The surface that this minibinder covered on its target, a DUF960 domain-containing protein, was a helix flanked by two exposed strand edges. In the starting design, the 88-residue binder paired a strand of its own with each edge and laid loops, sheet and part of a helix over the ground between them. All the structures and outcomes described here were predicted by computer, and none was measured in an experiment.

The target's sequence: MFDVNQNRFVTKAVQNIIPLELQQFLWLIIDCRKAAGDRLDYFQVFELRSDHEHQFVCNTQVSPPLQLEYKFTLNSKEVINCNVWLLDNGEYTTMLLPSDY

The starting binder: QPPYYPQLPGSYVLDEDGDYYVPGSSLRIIVVIAKRNGDPNQLEAFFRLVLAIYRFYLENARELYTPEQVALIERVIEIAKRKIREMQ

The predicted pose of the binder on its target:
């Protein structure tokens, strides 16, 4: 699941809505989990929230249950509040919004 | 199906302050807290994994990168080492 050698894609909606830096950070979270020996579910959920001082990313999966939370600042006024999904279909991985499904 | 856009691993880097960015962008991500299953103080562990992953990219995918990108990745490795030392 989520091998670093698999082809990775994002949807048009992700490309238009999620800053590239955040996209790359979500991929980095998964790569770091793989390197840590985590058992990765095929379906990864990222909740992106902002309280106007900080940006949060919360990564969860169902099986096995896991929650990672990162708090960071952006040097931009953009506020990102949305859910982002990663799916591994056995052939490649895709970053998408729930509306893409 | 929606159109898909390919992504290159290791496309973002650390600057000298340890902030994350994509080359050519002024946007910076400054990670201040990391938690795992509610367990705080995971920031050092995060930088250790960044160090390991960027070494993996150079060892296993070097041919995908220009010399300039290789230099940036090598600098990420050195900055991650420094951030880890500062936390010890």
């Amino acid at each position: 699941m989520f091998d670093v050698n698999q082809n990775r894609f994002v949807t048009k909606a992700v490309q238009n809505i999620i800053p590239l830096e955040l996209q790359q950070f979500l991929w980095l979270i998964i790569d770091c989990r793989k390197a840590a020996g985590d058992r990765l579910d095929y379906f990864q959920v990222f909740e992106l929230r902002s309280d106007h001082e900080h940006q949060f990313v919360c990564n969860t999966q169902v099986s096995p249950p896991l929650q990672l939370e990162y708090k960071f600042t952006l040097n931009s006024k953009e506020v990102i509040n949305c859910n982002v999904w990663l799916l591994d279909n056995g052939e490649y991985t895709t970053m998408l919004l729930p509306s893409d499904y | 199906q929606p159109p898909y856009y390919p992504q290159l691993p290791g496309s973002y880097v650390l600057d000298e302050d340890g902030d994350y960015y994509v080359p050519g962008s002024s946007l910076r991500i400054i990670v201040v807290i990391a938690k795992r299953n509610g367990d705080p103080n995971q920031l050092e562990a995060f930088f250790r994994l960044v160090l390991a992953i960027y070494r993996f990219y150079l060892e296993n995918a070097r041919e995908l990168y220009t010399p300039e990108q290789v230099a940036l990745i090598e600098r990420v490795i050195e900055i991650a080492k420094r951030k880890i030392r500062e936390m010890q």

Each trial made one change to the best binder so far, called the template, and was judged against it.

The first trial was L49->D, in the binder's first helix, where the leucine had rested against C32, A35 and A36 of the target helix. The mutant was predicted to bind more avidly than the starting design, and it became the template. The aspartate touched only C32, and binder Q7 lost contact with target W27. These losses did not explain the gain, though they suggested that the leucine's wider hydrophobic reach was dispensable.

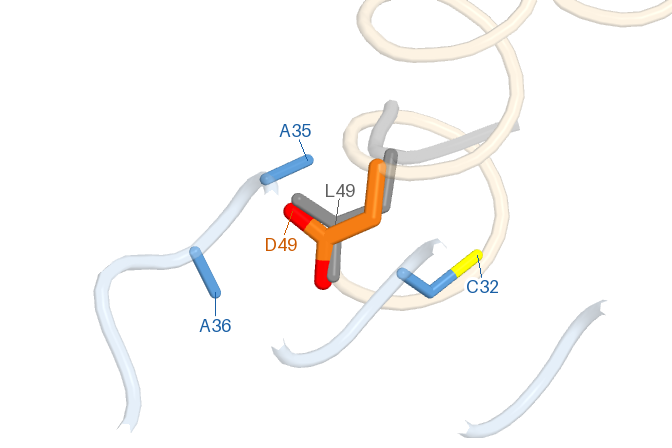
L49->D beside target C32, A35 and A36, with the old side chain in gray, the new one in orange and the target's residues in blue. Here and below, any dashes link polar atoms that lie close in one sampled model; only those that persist from model to model count as bonds in the text.

Farther along that binder helix came Y57->K. The tyrosine had leaned on target V4 and made a hydrogen bond to target D31. The prediction marked this as probably a worse binder, and the tyrosine stayed. Although lysine might seem a natural partner for an aspartate, it found no steady contact with the target. A rigid ring probably held the hydroxyl in place while covering V4, which a flexible chain could not imitate.

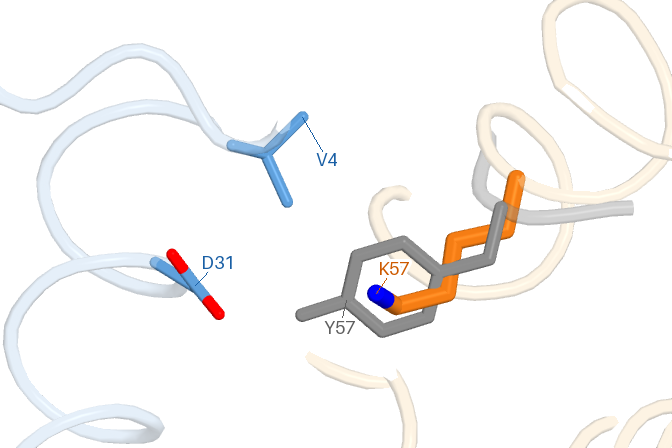
Y57->K, shown with target V4 and D31.

Y20->F removed the hydroxyl from a ring in the binder's third strand that lay against target L28. The change made the binder bind better in the prediction, so it was carried forward. The phenylalanine still met L28, while binder F46 lost touch with it. A plain ring may have suited this greasy spot because a hydroxyl is costly to bury without a partner.

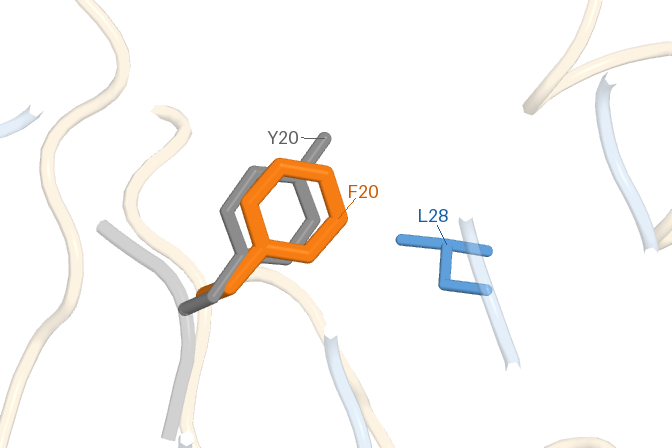
Y20->F next to target L28.

Next was I53->H, in the binder's first helix, where the isoleucine had contacted target D31 and A35. Predicted binding moved downward, and the change was dropped. The histidine kept D31 but lost A35, and binder F46 came away from target C32. The broad, polar ring was probably an awkward fit where the two helices met.

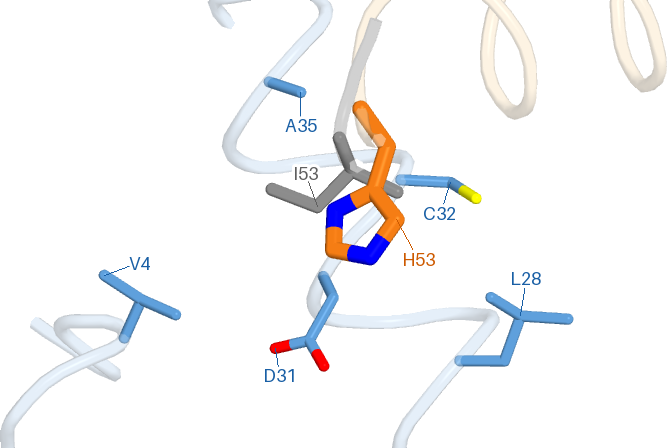
I53->H among target V4, L28, D31, C32 and A35.

I53->A cut the same isoleucine, with its contacts to target D31 and A35, down to a methyl group. This mutant was expected to hold the target more tightly than the template, and replaced it. The alanine sat against D31 and C32, binder V50 also reached C32, and binder N60 gained a backbone hydrogen bond to target N5. Together with the histidine result, this suggested that a small side chain let the helix settle more snugly.

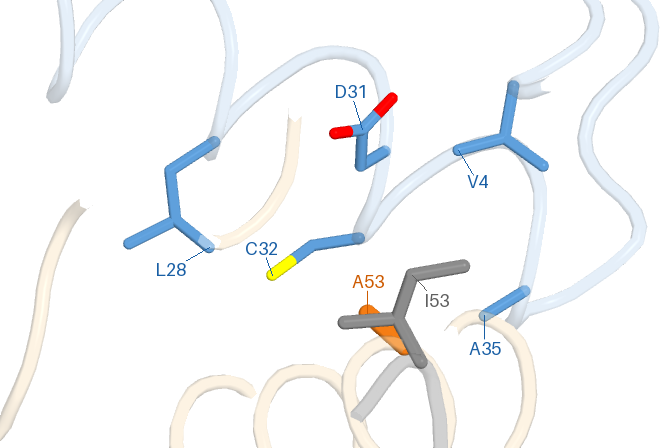
I53->A among target V4, L28, D31, C32 and A35.

Earlier in the same helix, F46->M replaced a ring that had nestled against target F25 and Y70. The computed verdict was a probable loss of affinity, so the template kept F46. The methionine held on to Y70 but let go of F25, and new contacts from binder F20 to target F25 and binder V31 to target F72 evidently did not compensate. This aromatic patch seemed to prefer a broad, rigid partner.

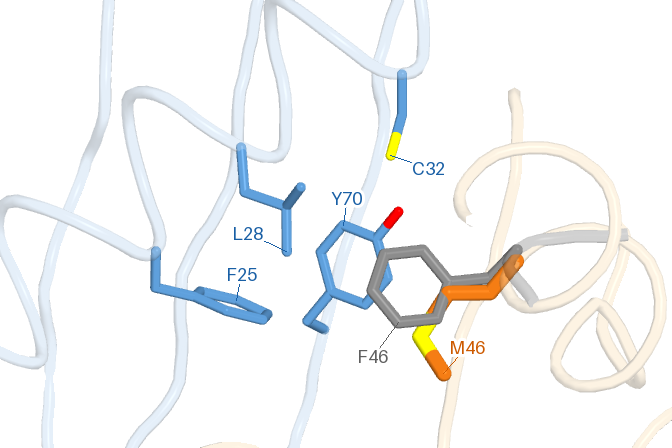
F46->M with target F25, L28, C32 and Y70.

K35->R fell in the binder's fourth strand, where the lysine lay alongside target E69 and shared a backbone hydrogen bond with it. The change made no real difference to predicted binding and was not kept. The arginine preserved those contacts and added a salt bridge to E69. Such surface charge pairs often earn little, since water already serves both partners well, and that may have been the case here.

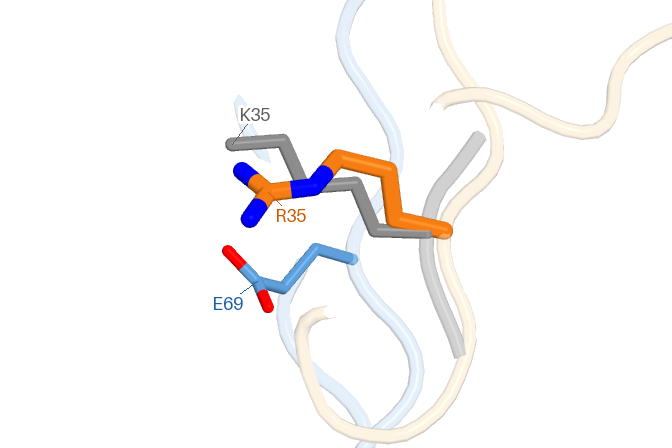
K35->R beside target E69.

In the same strand, I30->H altered a residue whose only link to the target was a backbone hydrogen bond with T73. The direction of predicted binding was upward, and H30 joined the template. The histidine made that same bond and no steady side-chain contact. Elsewhere, binder Y4, P9 and F56 picked up target T94, R8 and A35, respectively, while some other contacts slipped away. Nothing at position 30 itself explained the improvement.

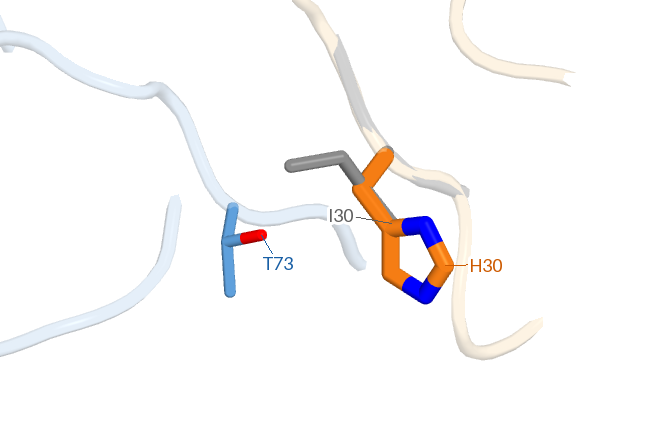
I30->H beside target T73.

I33->P also lay in the fourth strand, where the isoleucine had both touched target K71 and paired with its backbone. The mutant was predicted to bind less avidly than the template and was set aside. The proline only grazed K71, and the backbone pairing was gone. Proline has no amide hydrogen to donate and fits poorly within a sheet, so it probably disrupted the seam between the two proteins.

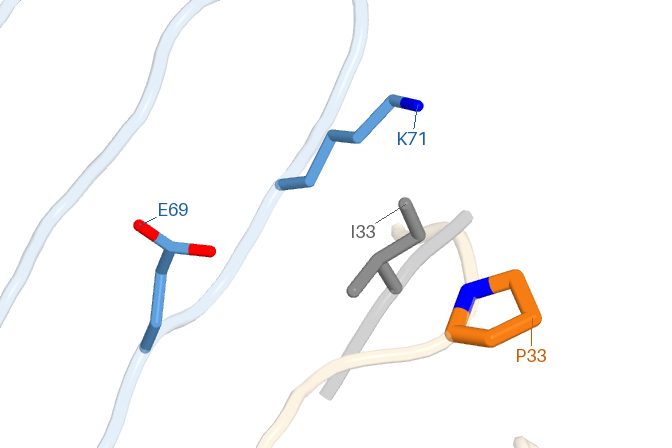
I33->P with target E69 and K71.

Y12->I changed a binder loop lying over the target helix. The tyrosine had spread across target E21, Q24, F25 and L28 and made a hydrogen bond to the backbone of E21. The prediction labelled the variant a probably better binder, and it became the template. The isoleucine kept E21, Q24 and L28 but gave up F25 and the hydrogen bond. Meanwhile binder S11 reached Q24 and binder I29 reached F25, so the smaller side chain may have let its neighbours close in.

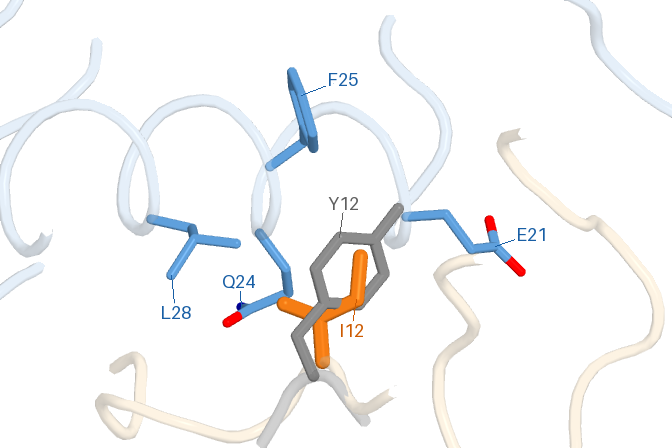
Y12->I over target E21, Q24, F25 and L28.

R28->E reversed a charge in the loop leading into the binder's fourth strand, where the arginine touched target N75 and hydrogen-bonded to it through the backbone. The modelled binder bound no differently, and R28 stayed. The glutamate reproduced every contact with N75. Because the hydrogen bonds came from the binder's main chain, the charge of the side chain probably mattered little.

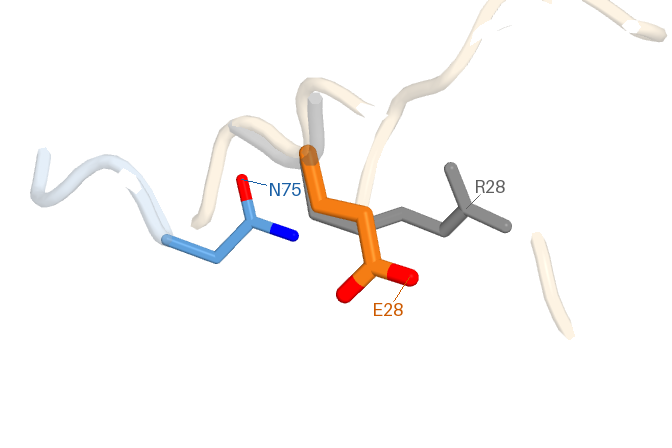
R28->E next to target N75.

One residue earlier, L27->F enlarged a side chain that had sat against target E21 and L74. Predicted binding moved in neither direction, leaving the template as it was. The phenylalanine kept both partners and extended to target P19 and S76. The added contacts may have been too shallow to repay the cost of fitting a larger ring.

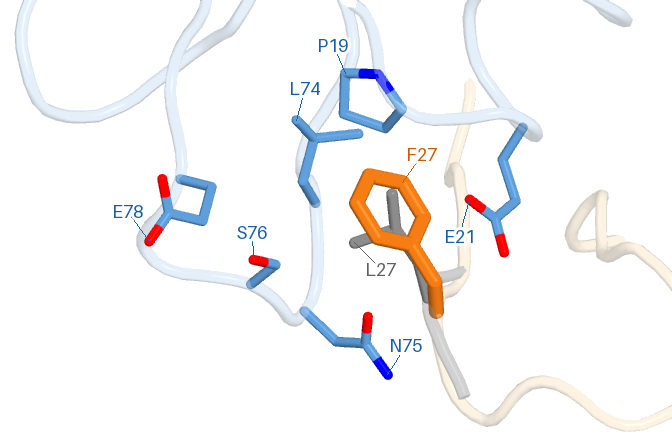
L27->F with target P19, E21, L74 and S76 among the residues drawn.

D49->L put the original leucine back into the binder's first helix, in place of the aspartate that touched target C32. This mutant was expected to bind about as well as the template, so D49 remained. The leucine contacted target C32 and A36. The aspartate's earlier advantage therefore seemed to depend on its surroundings, which by now included alanine at nearby position 53, although no trial isolated that connection.

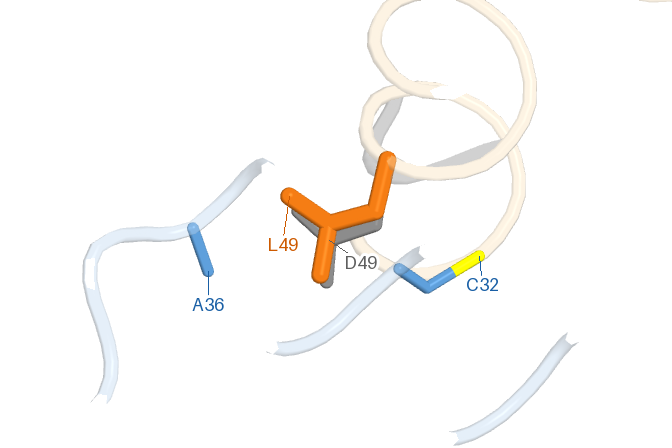
D49->L beside target C32 and A36.

In the binder's first strand, Y5->S removed a ring that had stretched along target V10, T11, K12 and Q15, from a residue whose backbone paired with V10. The prediction read as a probably neutral change, and it was not adopted. The serine kept the backbone pairing, still touched Q15 and formed a hydrogen bond to it. Either that bond offset the lost packing, or the backbone had been doing most of the work.

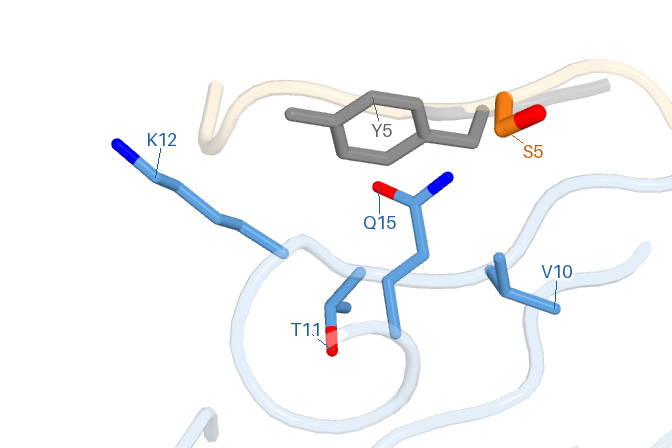
Y5->S along target V10, T11, K12 and Q15.

L8->Q put a polar side chain at a binder loop position where the leucine had only brushed target Q24. The change left computed binding much the same, and the template kept L8. The glutamine likewise skimmed Q24, so the position probably lay too far out for its chemistry to count.

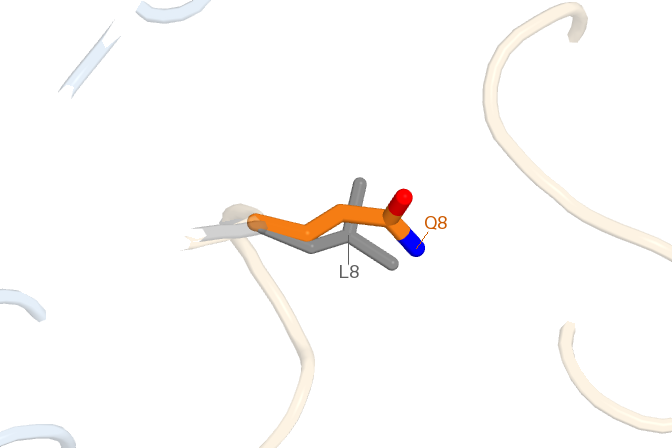
L8->Q, with no target residue near enough to be drawn.

Back in the fourth strand, V31->L lengthened a side chain that had met target F25. Predicted affinity showed no clear shift, and the valine was retained. The leucine met target Y70 and F72 instead, while binder I12 lost touch with target E21. It appeared to be an even trade of hydrophobic contacts within the same aromatic patch.

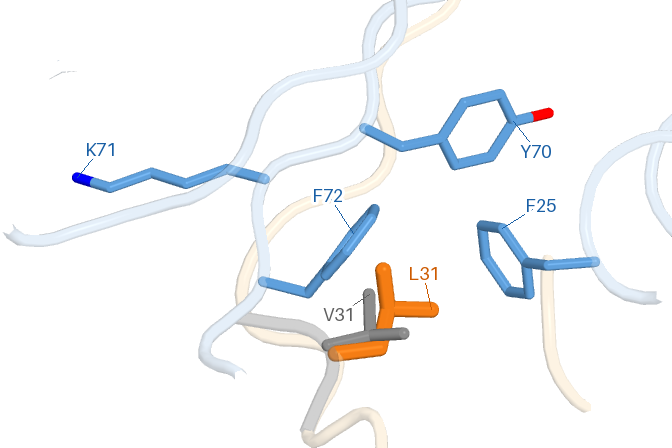
V31->L with target F25, Y70, K71 and F72.

N37->L sat in the loop just past that strand, where the asparagine had hydrogen-bonded to the backbone of target Q67 through both its main chain and its side chain. The mutant was predicted to bind just as the template did and was not carried forward. The leucine kept the main-chain bond and rested against Q67, and binder K35 gained a salt bridge to target E69. These gains may have balanced the lost side-chain bond.

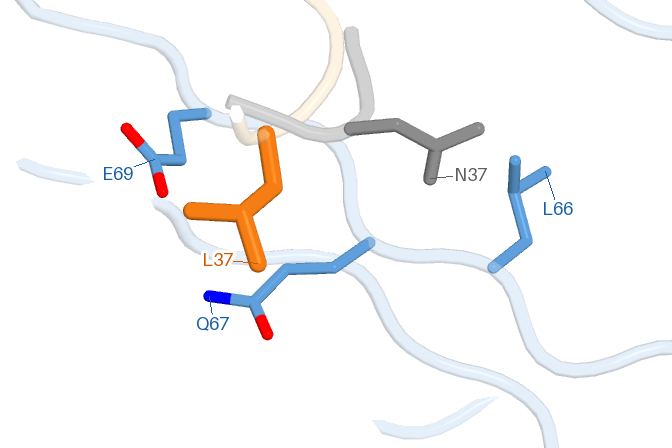
N37->L with target L66, Q67 and E69.

The best design overall combined L49->D, Y20->F, I53->A, I30->H and Y12->I. It was predicted to bind far better than the starting design, and its interface was modelled with confidence.

Its sequence: QPPYYPQLPGSIVLDEDGDFYVPGSSLRIHVVIAKRNGDPNQLEAFFRDVLAAYRFYLENARELYTPEQVALIERVIEIAKRKIREMQ

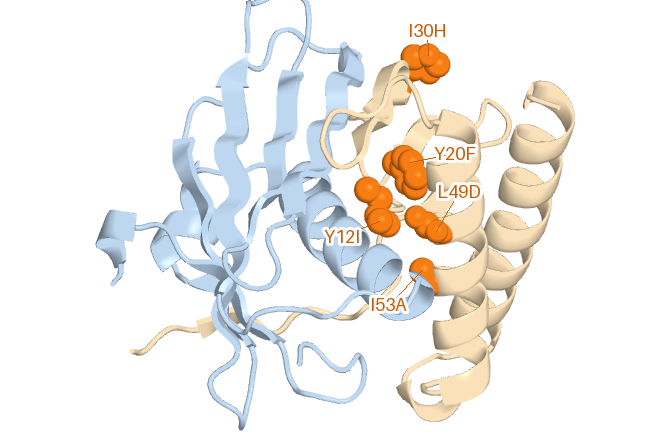
The whole final complex, with the target in pale blue, the binder in pale orange and the side chains that differ from the start as orange spheres.

For this target, the predictions favored a binder that paired its backbone with both strand edges: binder positions 5 and 7 with target V10 and R8, and the stretch from 28 to 37 with target N75 through Q67. Side chains along these seams were fairly forgiving, with substitutions tolerated at binder positions 5, 28, 31, 35 and 37, and histidine preferred to isoleucine at 30 for no evident reason. Proline at 33, which broke the pairing, was the thing to avoid.

Over the target helix, the predictions were choosier about the binder's side chains. They favored phenylalanine at 46 against target F25 and Y70, tyrosine at 57 against target V4 and D31, and purely hydrophobic residues near target L28, with isoleucine at 12 and phenylalanine at 20 each preferred to tyrosine. Position 53 did best with a small residue, while 49 accepted either aspartate or leucine in the finished setting. An extra salt bridge or a larger side chain at the rim brought no predicted benefit, and bulk at 53 or flexible chains in place of the rings at 46 and 57 weakened predicted binding.